Researcher: What surface of the target does this binder cover?

Modeller: A mostly helical patch of a DNA-binding transcriptional MerR regulator, mixing hydrophobic and polar side chains. All structures here, and the binding outcomes drawn from them, are computed rather than measured.

Researcher: The target sequence is: MTIGDFARHGRVSVRMLRHYDGLGLLRPAHVDSATGYRYYDARQLWDLNQIVALKDLGFSLDQVGALRAADLSTDQLRGLLTMRRAELEAELADRESRLLEVESRLRALELEDQSAFDIVVKELPAVRLVALTATAATFTPEDIGPVIRPLCAELGDRLSAATVRPTGHLVCFYARVPDRRNSPDDRQADEDEVRIHAAVPADVSPGDELNGLIVVDLPATSAATTIHRGPMSGVLPAWQALARWVDENRRQSGRPSRELYLESPEDESHWVTELQEPLA

The starting minibinder, our first reference, is: GKKVIEFKITDKKLKKQEEDAKSFAEILLKVLKKSPDIKNVKIVIEPSPNGKGIRVRVQINDKEFEVDDGHELFKLLIAILVYIKKKKR

Computed backbone of the complex, before any changes:
Amino acid sequence: MTIGDFARHGRVSVRMLRHYDGLGLLRPAHVDSATGYRYYDARQLWDLNQIVALKDLGFSLDQVGALRAADLSTDQLRGLLTMRRAELEAELADRESRLLEVESRLRALELEDQSAFDIVVKELPAVRLVALTATAATFTPEDIGPVIRPLCAELGDRLSAATVRPTGHLVCFYARVPDRRNSPDDRQADEDEVRIHAAVPADVSPGDELNGLIVVDLPATSAATTIHRGPMSGVLPAWQALARWVDENRRQSGRPSRELYLESPEDESHWVTELQEPLA
Amino acid sequence: GKKVIEFKITDKKLKKQEEDAKSFAEILLKVLKKSPDIKNVKIVIEPSPNGKGIRVRVQINDKEFEVDDGHELFKLLIAILVYIKKKKR
């Protein structure tokens, strides 16, 4: 068929077909040596459809040429498109993460405008805790959340198995790794690594069988405290308010910072957490 | 010439990326069979040192290609296919 007929059946311009010929992407089946007229075979509509489909997916004409030269089987094309889907899914996840960060910063600005957190200095008593620990790569919510959730679930299971009854609320606190007081061997740790403690107060002795749980004694201390209501994904403004208060009152932060989970129903919008910053 | 492929992935958490890496290698090997001018190929597929899945390193003669994230395999494969096509010309 003539180039005009082929263009009509393929729903592309004649100019585009000449461009594809010039690039070697789709050549005419026959060129009349006397007239120079280009003739295409109807079977080449399949080739044209592939070129158009790849171009519509956003490939450059160089890339389309490379893909066609690779002569991929149906299974290989499926694998390539699976890789493309994975790339696009990762880009979407990244954009969603950035949007969540922007939303978090907007909420932080709104909380500053709506005036201060209620910060109360409390005397916290000495407490014996039964704890389970795990390591996270950094202090970021993306690294903490996937570690702390299973850690708290495992703590509950081990408490039940050891027949240990908590005498109070779940407490979480954090330390850098390695803590040389807890790790006598000198080993190189990632400077951003964090040891997470999930713990409950309990009436136990160090010699008791605790199903792999450890005993941690926290001393009595003064602490700056505030109440955070809602999911822990929004906790950062409350921690920053405590940090500003400690600085403005010319105090020094003691360690460890603690999260006391006062109410943790299934609906996280109804969570109530007391944040506790010990004062040195 | 030498054509060497090394898979160093044992982590089940990387199963989806491992499947993509196998598809990557299969496609690349098919294209390299059709390119007799390419004598030396080394493909290394291993866990990424940055913890973000897999790292793929490809050496074709003197040219090197690398990604440290398995979500970039598509981009890597396309770049290599374009390179191979241009080298034939």

Take binder lysine 30 to arginine and phenylalanine 74 to histidine. Lys30, in helix 1, hydrogen-bonds to target Gln76 and the Asp71 backbone; Phe74, in helix 2, lies against target Phe59, Leu80, Met83, Arg84 and Glu87. Is tighter binding predicted?

Modeller: No; predicted binding is far weaker, with no reliable placement on the target. Polar histidine probably suits that largely hydrophobic patch poorly, though either edit could be responsible.

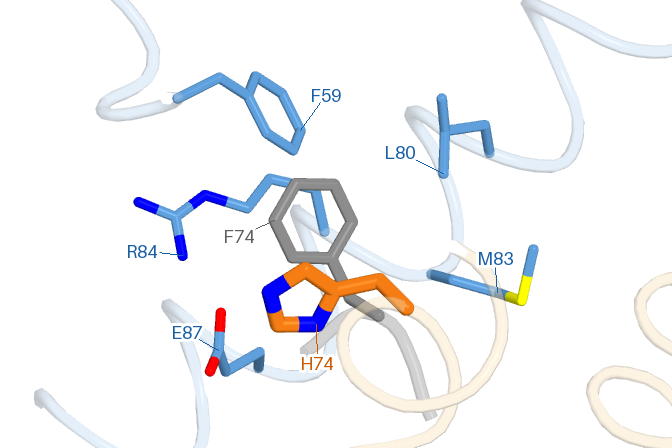
Phenylalanine 74 to histidine near target Phe59 and Met83, with the old side chain gray, the new orange and target residues blue. Throughout, dashed lines are the polar contacts of just the one model drawn; some don't hold up in repeat predictions, and the text doesn't count them.

Researcher: Binder Ile27 contacts target Gln76 and Leu80, while binder Leu73 grazes target Met83. Do isoleucine 27 to valine and leucine 73 to phenylalanine improve recognition?

Modeller: No, predicted recognition worsens greatly, and no dependable complex emerges. Valine may leave a gap, or phenylalanine may crowd its neighbours.

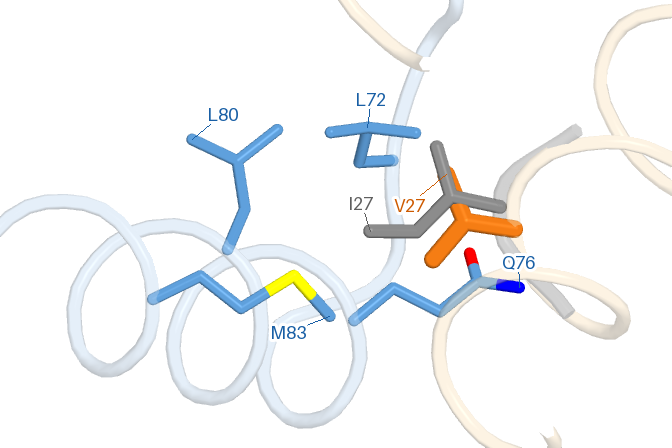
Isoleucine 27 to valine near target Gln76 and Leu80.

Researcher: Binder Asp20, in helix 1, rests against target Met83. Does aspartate 20 to isoleucine hurt binding?

Modeller: No, it is predicted to help, and this variant becomes the reference. Ile20 meets target Thr82 and Met83, plausibly because a hydrocarbon suits methionine better than a charge does. Elsewhere helix 1 gains contacts, including binder Phe24 with target Met83, while helix 2 loses some.

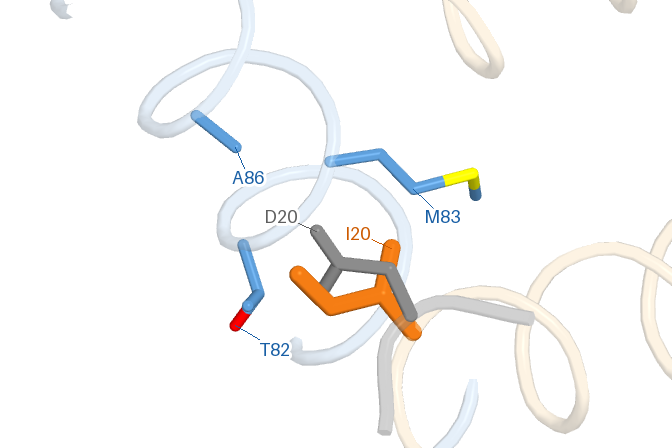
Aspartate 20 to isoleucine near target Thr82 and Met83.

Researcher: Binder Leu77 now touches target Phe59, and binder Val82 brushes target Gln63. Would a variant with leucine 77 to phenylalanine and valine 82 to threonine bind less well?

Modeller: No, about as well in the predictions, so the reference stays. Phe77 reaches target Phe59, Leu67 and Leu80, and Thr82 hydrogen-bonds to target Gln63. Why these added contacts bring no gain is unclear.

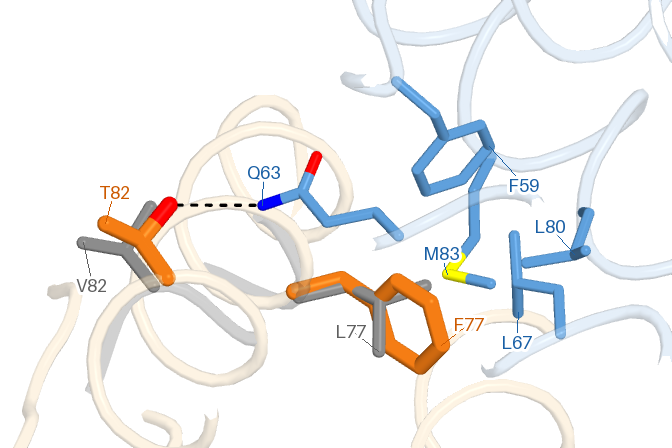
Leucine 77 to phenylalanine and valine 82 to threonine near target Phe59 and Gln63.

Researcher: Binder Leu81 sits against target Phe59 and Gln63, sharing the former with binder Leu77. Is leucine 77 to isoleucine with leucine 81 to isoleucine a gain, a loss or neutral?

Modeller: A predicted loss. Ile77 only skims target Leu80 and Met83, and Ile81 shifts to target Ala66 and Leu67. Both leave target Phe59, perhaps because branching nearer the backbone changes their fit.

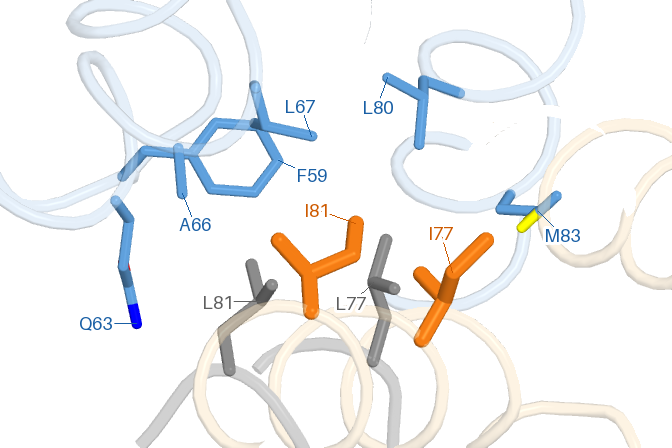
Leucines 77 and 81 to isoleucine near target Phe59, Leu67 and Leu80.

Researcher: Consider isoleucine 27 to threonine and valine 82 to leucine. Ile27 meets target Gln76 and Leu80; Val82 just reaches target Gln63. Does this variant bind more tightly?

Modeller: No; computed binding is much weaker, without a trustworthy pose. Smaller, polar threonine may give up packing against target Leu80, but its effect cannot be separated from leucine's.

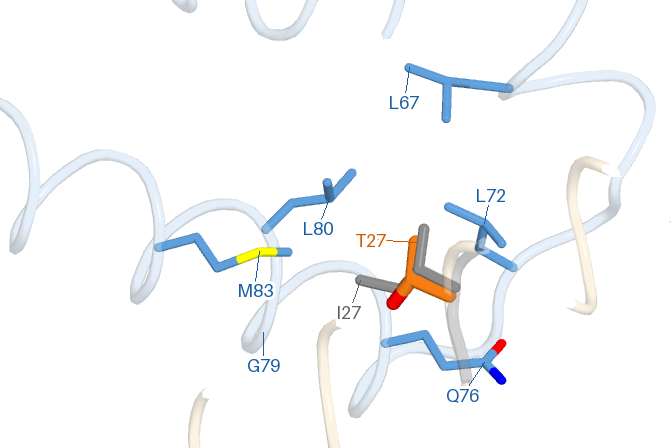
Isoleucine 27 to threonine, overlaid on the earlier pose, near target Gln76 and Leu80.

Researcher: Binder Lys52 lies in a loop without steady target contact. Does lysine 52 to arginine improve recognition?

Modeller: No; modelled recognition is unaffected, and the edit is not kept. Arginine preserves the charge and likewise finds no lasting partner.

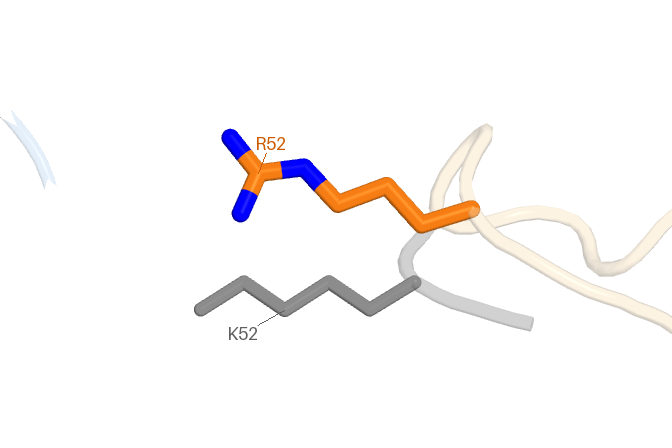
Lysine 52 to arginine, with no target residue close enough to draw.

Researcher: In helix 2, Lys75 grazes target Glu87, and binder Lys85 forms a salt bridge with target Asp62. Do lysine 75 to arginine and lysine 85 to isoleucine hurt binding?

Modeller: No, they help predicted binding, and both enter the reference. Arg75 still only grazes target Glu87, while Ile85 lies against target Asp62 and Gln63. That packing may outweigh an exposed salt bridge, though neither edit is isolated.

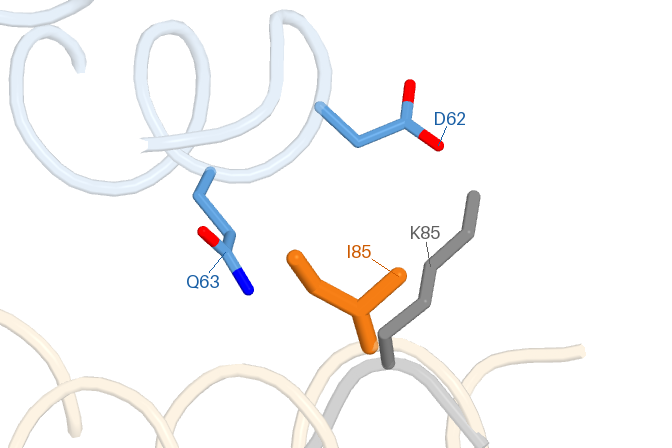
Lysine 85 to isoleucine near target Asp62 and Gln63.

Researcher: Binder Lys3, in strand 1, has no steady target contact, and Val82 brushes target Gln63. Would a variant with lysine 3 to glutamate and valine 82 to serine bind less well?

Modeller: No, it is expected to bind better and becomes the reference. Ser82 and the binder's Ile78 backbone both hydrogen-bond to target Gln63; Glu3 stays unengaged. Those bonds may help, but Thr82 also bonded there without a net gain, and the charge reversal could contribute.

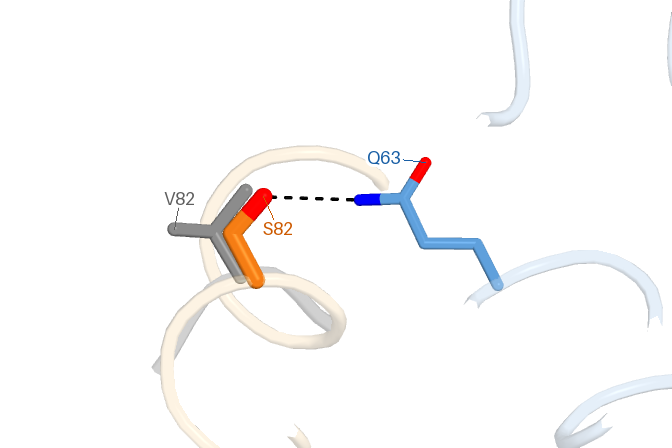
Valine 82 to serine near target Gln63.

Researcher: Take lysine 30 to leucine, valine 31 to alanine and phenylalanine 74 to methionine. Lys30 hydrogen-bonds to target Asp71 and Gln76; Val31 touches target Leu67; Phe74 contacts target Leu57, Phe59, Met83, Arg84 and Glu87. Gain, loss or neutral?

Modeller: A computed loss. Leu30 and Ala31 make only glancing contacts, and Met74 meets target Phe59, Leu80 and Arg84. Lost hydrogen bonds and thinner packing probably cost more than binder Glu26 recovers by bonding to target Gln76.

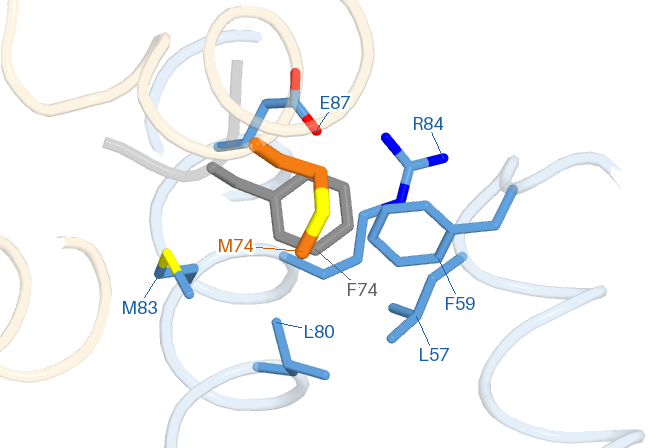
Phenylalanine 74 to methionine near target Phe59, Leu80 and Arg84.

Researcher: Binder Leu77 rests on target Phe59. Does leucine 77 to lysine tighten binding?

Modeller: No; predicted binding is far weaker, and the binder has no convincing placement. This single edit likely puts a charge among hydrophobic side chains, where shedding its water is costly.

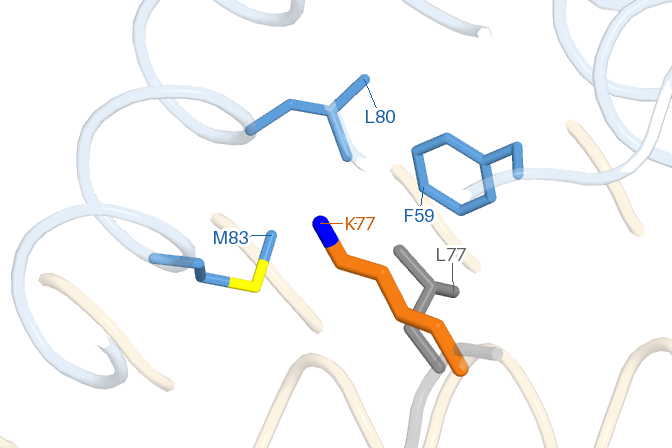
Leucine 77 to lysine, overlaid on the earlier pose, near target Phe59, Leu80 and Met83.

Researcher: Do lysine 52 to arginine, histidine 71 to serine and phenylalanine 74 to leucine improve recognition? Lys52 has no steady partner; His71, in helix 2, touches target Ala86 and Ala90; Phe74 covers the patch around target Phe59 and Met83.

Modeller: Yes, predicted recognition improves, and all three join the reference. Leu74 retains target Leu57, Phe59, Met83 and Arg84; Ser71 makes only light contact; binder Leu73 now settles against target Met83. Arg52 remains unengaged and was neutral alone, so the smaller side chains may let helix 2 seat better.

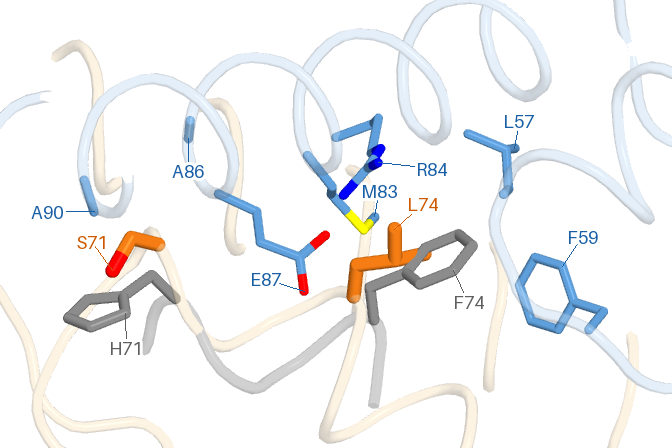
Phenylalanine 74 to leucine and histidine 71 to serine near target Phe59, Met83 and Ala90.

Researcher: Binder Val31 now skims target Leu67 and Ala70. Binder Ile78 contacts target Gly58 and Phe59, its backbone bonding to target Gln63. Do valine 31 to threonine and isoleucine 78 to methionine hurt binding?

Modeller: No, modelled binding is essentially unchanged, so the reference stands. Thr31 meets target Ala66, and Met78 preserves isoleucine's contacts, suggesting that another hydrophobic shape can serve there.

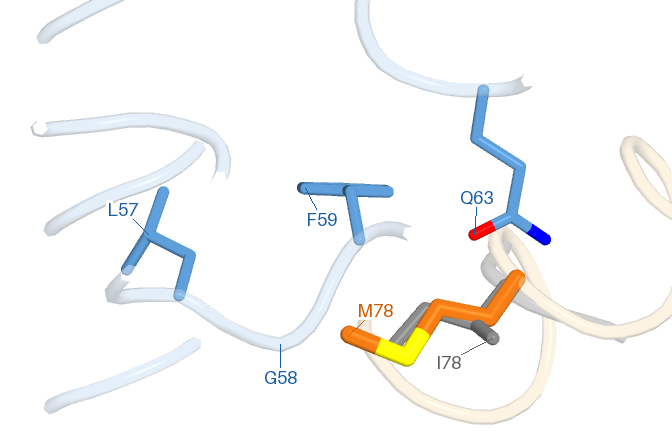
Isoleucine 78 to methionine near target Gly58, Phe59 and Gln63.

Researcher: Binder Ser23, in helix 1, lightly touches target Gly79 and Met83. Would the serine 23 to glycine variant bind less well?

Modeller: No, it is predicted to bind about as well, and is not carried forward. Glycine makes no steady contact, so serine's light touches probably contribute little.

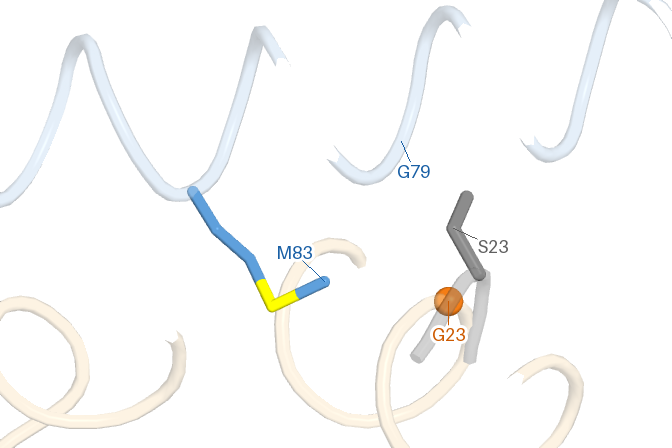
Serine 23 to glycine near target Gly79 and Met83.

Researcher: The binder's own Asp62 sits in a loop without lasting target contact. Is aspartate 62 to glycine a gain, a loss or neutral?

Modeller: Neutral in the predictions, leaving the reference unchanged. Glycine finds no partner either, as expected away from the interface.

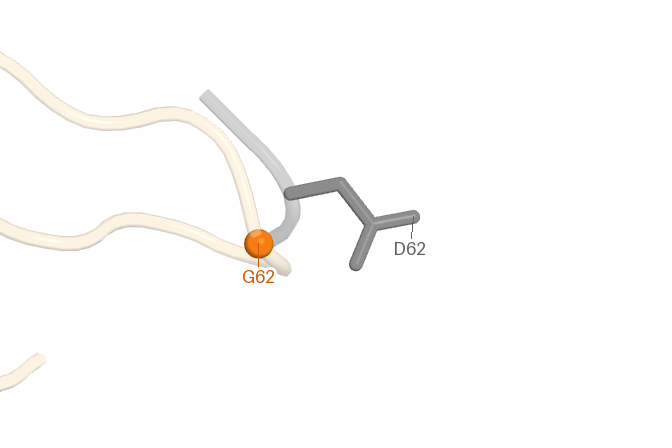
Binder aspartate 62 to glycine, with no target residue close enough to draw.

Researcher: Binder Ser23 grazes target Gly79 and Met83, while binder Ile27 nestles against target Leu72, Gln76 and Leu80. Do serine 23 to arginine and isoleucine 27 to valine tighten binding?

Modeller: No; computed binding is far weaker, with no reliable complex. Arginine may crowd the target helix, or valine may underfill isoleucine's place.

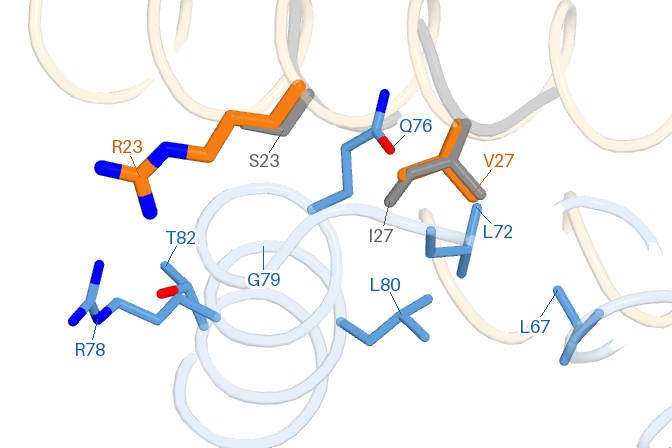
Isoleucine 27 to valine and serine 23 to arginine, overlaid on the earlier pose, near target Gln76, Gly79 and Leu80.

Researcher: Which design is best overall?

Modeller: The current reference, carrying Glu3, Ile20, Arg52, Ser71, Leu74, Arg75, Ser82 and Ile85. Its interface is confidently modelled, and its predicted binding is far better than the starting design's. Its sequence is: GKEVIEFKITDKKLKKQEEIAKSFAEILLKVLKKSPDIKNVKIVIEPSPNGRGIRVRVQINDKEFEVDDGSELLRLLIAILSYIIKKKR

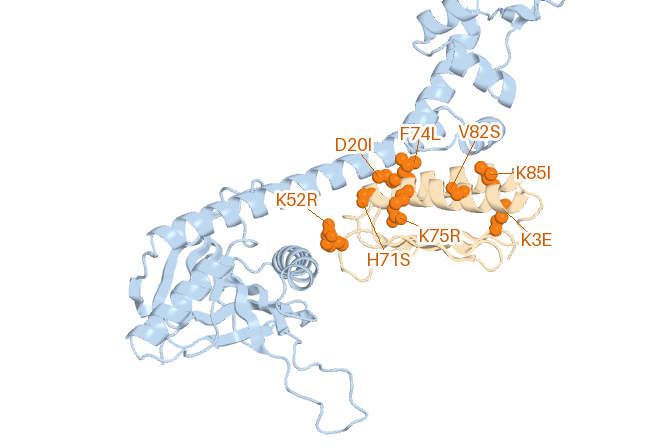
The final complex, target pale blue and binder pale orange, with side chains that differ from the start as orange spheres.

Researcher: What does this target want from a binder?

Modeller: The predictions favor two helices presenting hydrophobic side chains. On helix 1, Ile20 and Phe24 cover target Met83, and Ile27 meets target Leu72, Gln76 and Leu80. On helix 2, Leu74, Leu77, Ile78 and Leu81 surround target Phe59, with Leu73 against target Met83 and Ile85 against target Asp62 and Gln63. Phenylalanine at binder position 77 and methionine at 78 appear tolerated.

Polar contacts complete the modelled interface: binder Lys30 bonds to target Gln76 and the Asp71 backbone, binder Ser82 to target Gln63, and binder Lys13 forms a salt bridge with target Asp157.

The clearest thing to avoid is lysine at binder position 77. The predictions also disfavor variants that shrink Ile27, replace Lys30, put histidine or methionine at 74, or put isoleucine at both 77 and 81, though those warnings all rest on combined edits.